The site on this PRC-barrel domain-containing protein poses a mixed chemical problem: acidic side chains sit among leucines, prolines and a tryptophan, much of it in loops. A nanobody has to cover those greasy surfaces without leaving nearby carboxylates short of partners. All structures and outcomes here were predicted by a model, and none was checked experimentally.

Target: MRNHMKTTFGQEILTRKVVDAAGDLLGHLADFSVDMDTGDIVAILVVTESGLDPNELPWPTTDGLLAIPVEEVATIGSVIELSS

Starting nanobody: QVQLQESGGGLVQPGGSLRLSCAASGDTSKIYAMGWYRQAPGHQRELVAVKGILGSESYTESVKGRFTISRDNARKMVYLQMNSLKPEDTAVYYCNAEKRVYDGFARTSYNYWGQGTQVTVSS

Co-folded model of the target and the binder:
């Protein structure tokens, strides 16, 4: 039996802070990456916090933004928390 | 890949202090966490402290308040200041680095280990 999904508008969560599992600030949500064949959101795109070098962070980059697989998002609240 | 070199171990009296250092060299990009583990004879290797690239710290309960981890991300160094040392802190201390690498959205973690440095706390 399928569980009820809680949803929101993408616009409502743009600019929210993105933190890792320890609560440390990574940056803020700038966009979503969408699979054009399926319509699935496959990643969130994150502007890194000032002073962080995206090239030293593990996530791949697209146009200078961190591309974080959607599966790594643990919760979306006042901040977006990653699972690791 | 990544090579880790520890230094700073030795023999110290109870209540004394030591500072461990570890340098990472080689292909050191994308190191997400660096830290210290220890292994006493007859025991499993256990986490002592870890410092994430974004600044998080984690310590095993028995060292909280006595040990302080610090990390220089630019120089790829991690340090462990060990104060108020006790005989139960006697162990081989190993530096660890966790490198996270993506192929597309598939993440692989690689763990690299130093050779270890002996810390002995004895009167």
């Amino acid at each position: 039996m399928r569980n009820h999904m809680k949803t929101t508008f993408g616009q409502e969560i743009l600019t929210r802070k993105v933190v890792d599992a320890a609560g440390d600030l990574l940056g803020h949500l700038a966009d979503f990456s969408v699979d054009m064949d399926t319509g699935d959101i496959v990643a969130i795109l994150v502007v890194t916090e000032s002073g962080l070098d995206p090239n030293e962070l593990p996530w791949p980059t697209t146009d200078g933004l961190l591309a974080i697989p959607v599966e790594e998002v643990a919760t979306i609240g006042s901040v977006i928390e990653l699972s690791s | 890949q990544v090579q880790l070199q520890e230094s700073g171990g030795g023999l110290v009296q109870p209540g004394g202090s030591l500072r461990l250092s570890c340098a990472a060299s080689g292909d050191t990009s994308k190191i997400y966490a660096m830290g210290w583990y220890r292994q006493a004879p007859g025991h499993q290797r256990e986490l002592v402290a870890v410092k994430g690239i974004l600044g998080s710290e984690s310590y095993t309960e028995s060292v909280k308040g006595r040990f302080t981890i610090s990390r220089d991300n630019a120089r790829k160094m991690v340090y462990l200041q060990m104060n108020s040392l006790k005989p139960e802190d006697t162990a081989v201390y190993y530096c660890n680095a966790e490198k996270r690498v993506y192929d597309g959205f598939a993440r692989t973690s690689y763990n690299y280990w130093g050779q270890g440095t002996q810390v002995t706390v004895s009167s």

Numbering runs sequentially along each chain, with no antibody scheme. Every mutation was made in the nanobody, on the running best.

## Variant 1: Gly52→Lys

With Gly52→Lys in CDR2, predicted binding came out about equal to the starting design. Neither residue held a steady target contact, so the added charge apparently found no partner. The binder's Tyr32 left target Asp20 and Trp59, while it and Arg100 gained hydrogen bonds to target Ser84, with no net benefit.

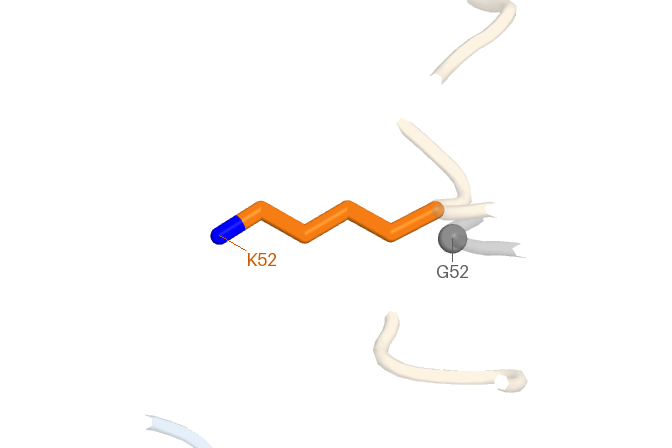
Gly52→Lys, with the old residue gray and the new one orange; target residues, blue in these close-ups, are too distant to appear here. Here and below, any dashes link polar atoms that lie close in one sampled model; only those that persist from model to model count as bonds in the text.

## Variant 2: Phe105→Ile

Against the running best, Phe105→Ile in CDR3 was predicted to leave binding essentially unchanged. The phenyl ring had rested on target Val42, Ala43 and Pro69, whereas isoleucine made no lasting contact. Either that packing was worth little, or new backbone hydrogen bonds to target Glu56 and Pro58 compensated.

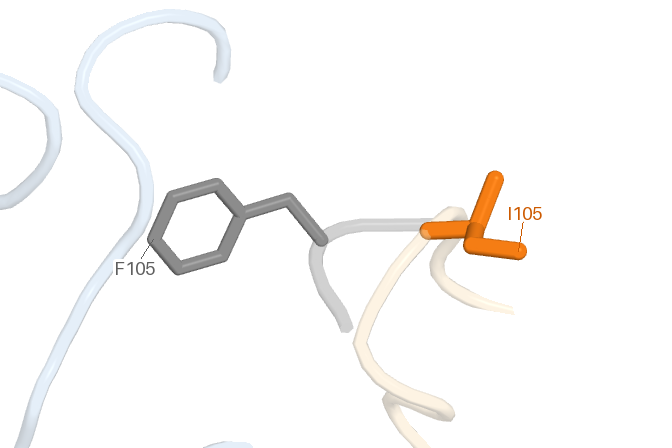
Phe105→Ile, with the old binder laid onto the new pose and no target residue near enough to draw.

## Variant 3: Ser56→Pro

The Ser56→Pro variant looked like a far worse binder in the prediction. This CDR2 serine had hydrogen-bonded through its backbone to target Asp24, and the mutant could not be placed reliably on the target. Proline lacks an amide hydrogen and restricts the backbone, either of which could explain the loss.

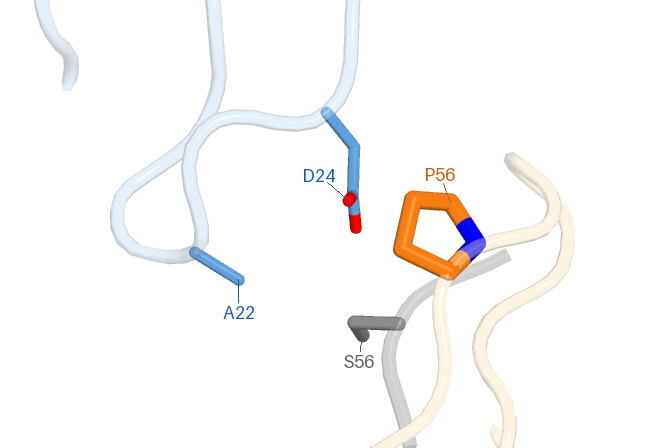
Ser56→Pro beside target Ala22 and Asp24.

## Variant 4: Tyr32→His

With Tyr32→His in CDR1, computed binding came out far weaker, and no trustworthy pose emerged. Tyrosine had hydrogen-bonded to target Asp20 while lying against Pro58 and Trp59. Histidine is shorter and more polar, and probably could not do both jobs.

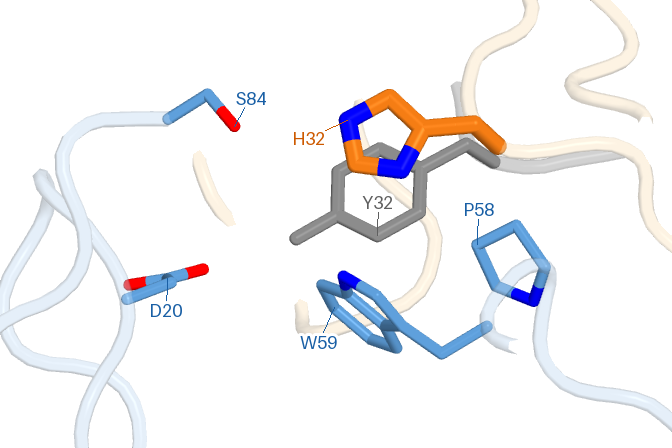
Tyr32→His with target Asp20, Pro58, Trp59 and Ser84.

## Variant 5: Tyr32→Ile

Tyr32→Ile was predicted to make a poorer binder than the running best. Isoleucine kept the contact with target Pro58 but lost Trp59 and the hydrogen bond to Asp20. Hydrophobic bulk seemed to replace only part of what tyrosine offered.

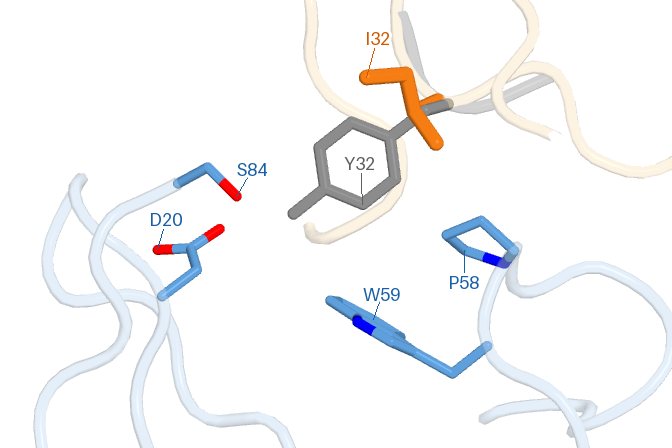
Tyr32→Ile with target Asp20, Pro58, Trp59 and Ser84.

## Variant 6: Gly52→His

The Gly52→His variant looked like a better binder in the model and became the running best. Histidine settled against target Ala22, which glycine had not reached. The binder's Phe105 also gained target Ala67, although the salt bridge from framework Lys76 to target Glu56 disappeared. The compact ring may have filled a gap that flexible lysine did not, or reshaped CDR2.

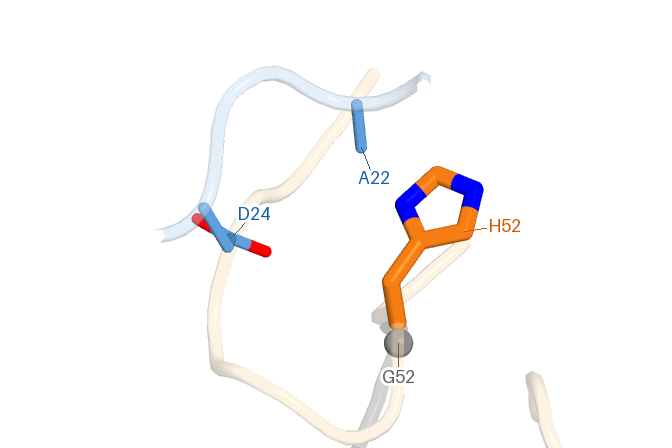
Gly52→His near target Ala22 and Asp24.

## Variant 7: Arg100→Tyr

With Arg100→Tyr in CDR3, predicted binding came out far weaker. Arginine had only grazed target Pro58 and Ser84, and tyrosine actually packed against Pro58. The binder lost its recent contacts with target Ala22 and Ala67 but recovered the Glu56 salt bridge. These exchanges hardly explain so large a drop, though removing positive charge near an acidic surface may have mattered.

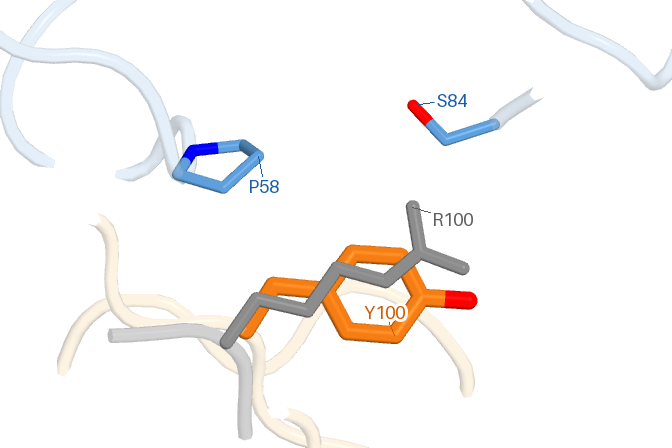
Arg100→Tyr next to target Pro58 and Ser84.

## Variant 8: Tyr102→Met and Phe105→Arg

Together, Tyr102→Met and Phe105→Arg in CDR3 were predicted to give a better binder, and both were carried forward. Tyr102 had covered target Pro58, Trp59, Pro60, Pro69 and Glu72, hydrogen-bonding to Trp59 and Glu72. Methionine kept only the packing on Trp59 and Pro69.

Arg105 retained phenylalanine's contacts with target Val42 and Pro69, adding a hydrogen bond to the Val42 backbone and a salt bridge to Glu71. Elsewhere, the binder's Lys76 regained target Glu56 and His52 left target Ala22. Arginine's greasy stem and charged tip suit such a mixed patch, but this variant alone could not apportion the credit.

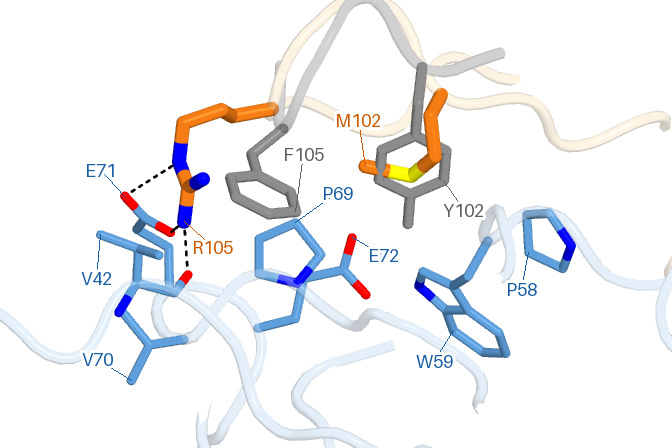
Tyr102→Met and Phe105→Arg among target Val42, Trp59, Pro69, Glu71 and Glu72.

## Variant 9: Arg100→Tyr and Met102→Tyr

The variant with Arg100→Tyr and Met102→Tyr looked like a far worse binder in the model. Tyr100 lay on target Pro58 as arginine had, and Tyr102 recovered its hydrogen bonds to target Trp59 and Glu72. However, the binder's Arg105 lost its hold on the target's Val42 backbone and Pro69. Since Tyr100 had already fared badly alone, the result said little about Tyr102.

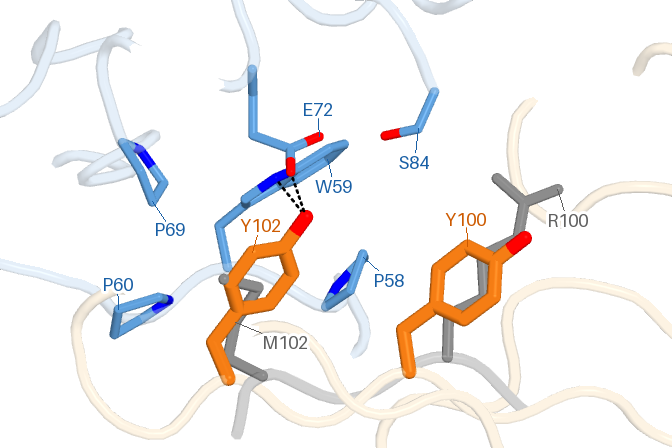
Arg100→Tyr and Met102→Tyr around target Pro58, Trp59, Pro69 and Glu72.

## Variant 10: Ser29→Glu

With Ser29→Glu in CDR1, binding was computed to be weaker. Both residues merely brushed target Glu56, and the binder's Tyr32 slipped off target Pro58. Repulsion between the two glutamates is a plausible cause.

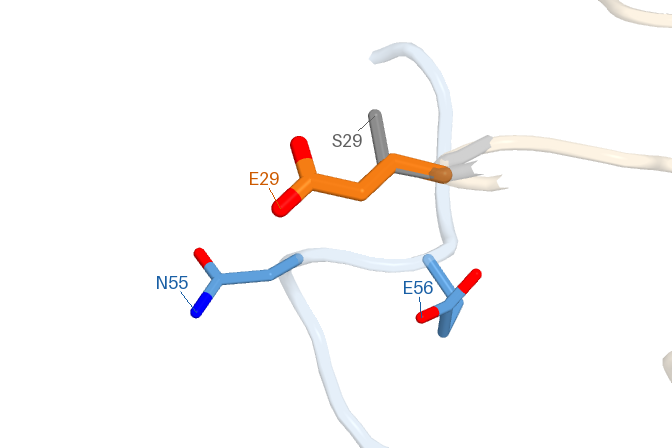
Ser29→Glu near target Asn55 and Glu56.

## Variant 11: Tyr32→Leu and Leu54→Arg

Against the running best, Tyr32→Leu with Leu54→Arg was predicted to leave a much poorer binder, with no dependable pose. Tyr32 had linked target Asp20 and Pro58, while Leu54 in CDR2 had nestled against target Asp24, Leu26 and Leu52. Removing a hydroxyl and putting charge among leucines could each hurt, and their effects could not be separated.

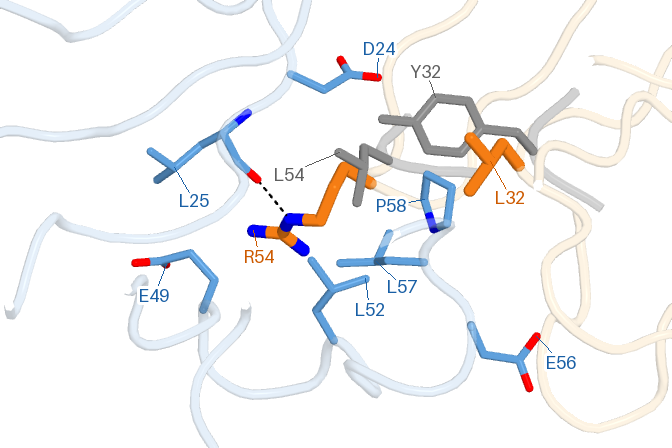
Tyr32→Leu and Leu54→Arg with target residues including Asp24, Leu52 and Pro58.

## Variant 12: Ile31→Arg

The Ile31→Arg variant, in CDR1, looked far worse in predicted binding. Isoleucine had scarcely met target Glu56, whereas arginine formed a salt bridge and a backbone hydrogen bond with it. But the pose shifted: the binder's Lys30 lost its own bond to Glu56, and Tyr32 lost target Asp20 and Pro58. The new ion pair apparently cost more than it returned.

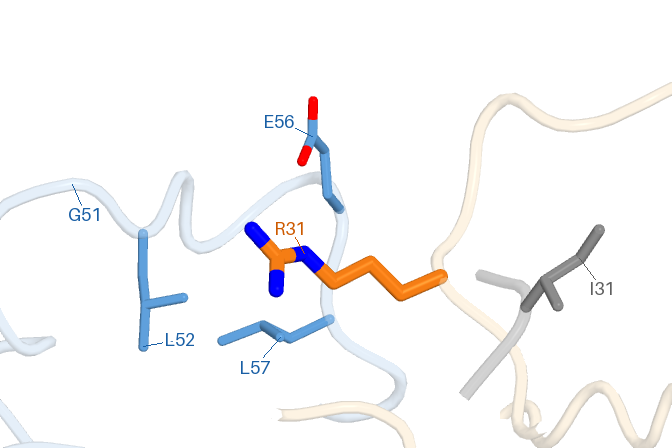
Ile31→Arg beside target Gly51, Leu52, Glu56 and Leu57.

## Variant 13: Arg105→Lys

With Arg105→Lys, modelled binding came out weaker. Lysine only skimmed target Glu71, giving up the salt bridge, the Val42 backbone bond and the packing on Val42 and Pro69. Charge alone seemed insufficient without arginine's reach and multiple hydrogen-bond donors.

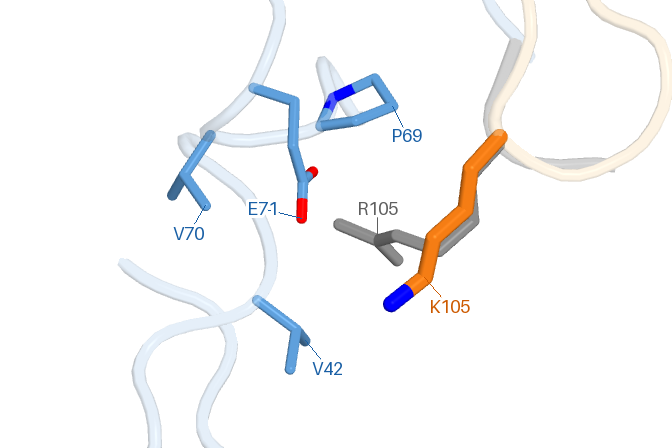
Arg105→Lys with target Val42, Pro69, Val70 and Glu71.

## Variant 14: Arg105→Tyr

Arg105→Tyr was predicted to produce a poorer binder. Tyrosine made only glancing contact with target Pro69 and replaced none of arginine's polar interactions. A new backbone hydrogen bond from the binder's Met102 to target Pro58 evidently did not compensate.

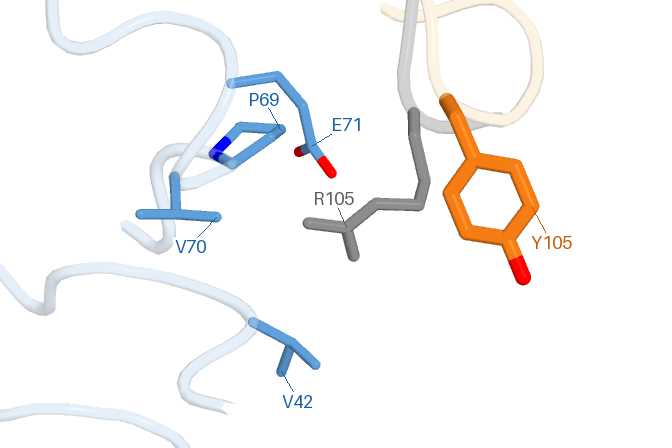
Arg105→Tyr with target Val42, Pro69, Val70 and Glu71.

## Variant 15: Arg107→Gln

The Arg107→Gln variant, in CDR3, looked like a better binder in the prediction and became the running best. Arginine had engaged only target Ser84. Glutamine kept a hydrogen bond there, added one to Glu72, and packed against Pro58 and Glu72. The binder's Leu54 and Arg105 also gained packing on target Asp20 and Glu71, respectively. A shorter, neutral amide seemed to fit this spot better, despite the nearby acid.

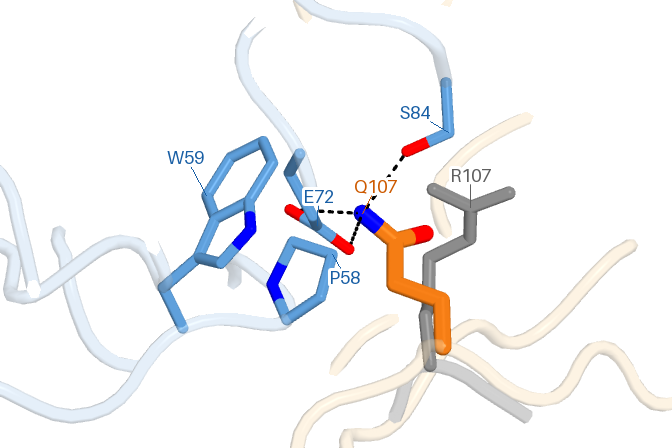
Arg107→Gln among target Pro58, Trp59, Glu72 and Ser84.

## Variant 16: Tyr32→Pro

With Tyr32→Pro, predicted binding came out far weaker. Proline held neither target Asp20 nor Pro58, and the binder's Lys30 lost its backbone bond to target Glu56. Besides removing the phenol, proline may have distorted CDR1.

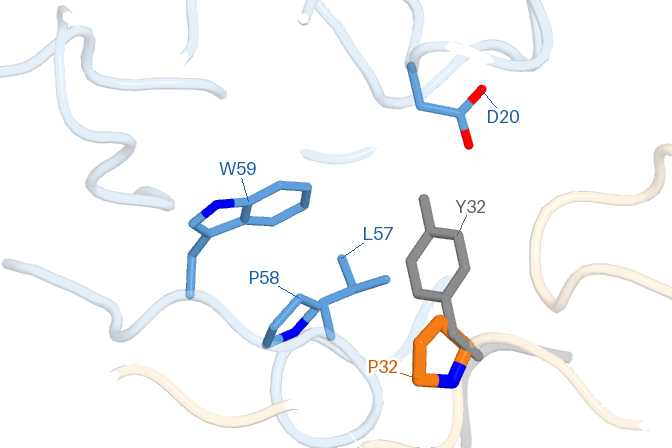
Tyr32→Pro with target Asp20, Leu57, Pro58 and Trp59.

## Variant 17: Arg105→Phe

Against the running best, Arg105→Phe was predicted to give a poorer binder. The restored phenylalanine touched only target Pro69, abandoning Val42 and Glu71. This reversion isolated arginine's advantage in this background, probably owed to its polar bonds.

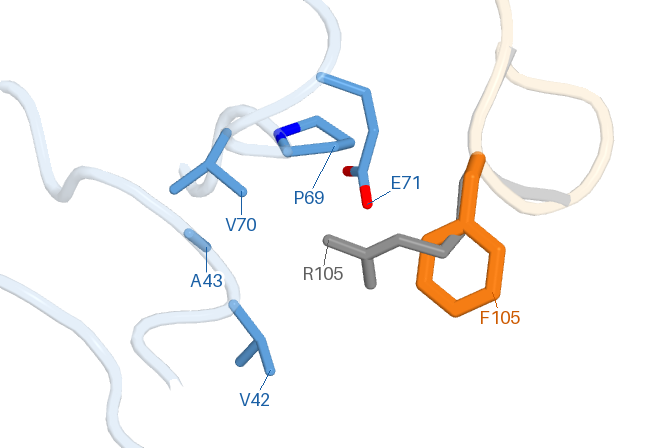
Arg105→Phe with target Val42, Ala43, Pro69, Val70 and Glu71.

## Variant 18: Ile53→Thr

The Ile53→Thr variant, in CDR2, looked like a far worse binder in the model. Isoleucine had leaned on target Glu56, while threonine kept no steady contact. The binder's Tyr32 also lost target Asp20 and Pro58, and Leu54 lost Asp20. Isoleucine's nonpolar bulk may have helped position both loops.

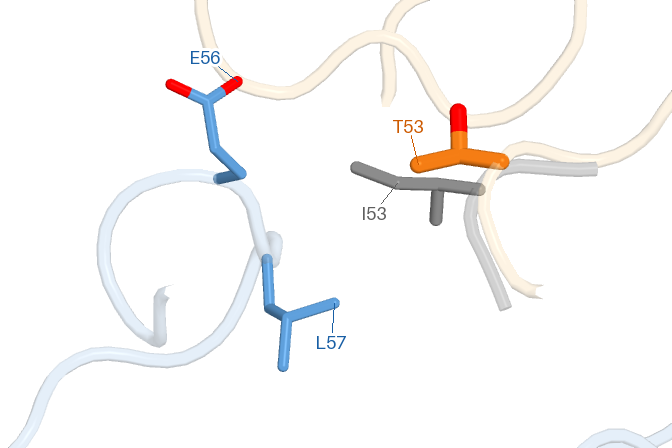
Ile53→Thr beside target Glu56 and Leu57.

## The final design

The best design was variant 15, carrying Gly52→His, Tyr102→Met, Phe105→Arg and Arg107→Gln. It was predicted to bind far better than the starting nanobody, with a confidently modelled interface.

Final nanobody: QVQLQESGGGLVQPGGSLRLSCAASGDTSKIYAMGWYRQAPGHQRELVAVKHILGSESYTESVKGRFTISRDNARKMVYLQMNSLKPEDTAVYYCNAEKRVMDGRAQTSYNYWGQGTQVTVSS

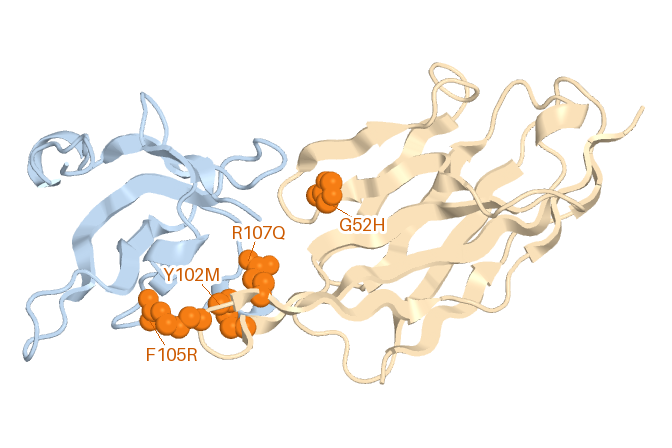
The final complex, with the target pale blue, the binder pale orange and the side chains that differ from the start as orange spheres.

The predictions favored side chains that pair packing with well-placed polar bonds: Tyr32 between target Asp20 and Pro58, Arg105 across target Val42, Pro69 and Glu71, and Gln107 between target Glu72 and Ser84. Nonpolar support came from Ile53 on target Glu56, Leu54 against target Leu26 and Leu52, and Met102 on target Trp59 and Pro69, although the last two were never tested alone.

Around these, the favored design kept Ser56 bonded to target Asp24, Arg100 on target Pro58, and Lys30 and Lys76 at the target's Asn55 to Leu57 segment. His52 was preferred to glycine, though its Ala22 contact did not persist.

The predictions argued against every replacement tried for the binder's Tyr32, and against proline at 56, threonine at 53, tyrosine at 100, glutamate at 29, and lysine or aromatics in place of Arg105. They also disfavored arginine at 31: on this acidic site, added positive charge seemed useful only where it fitted the existing pose.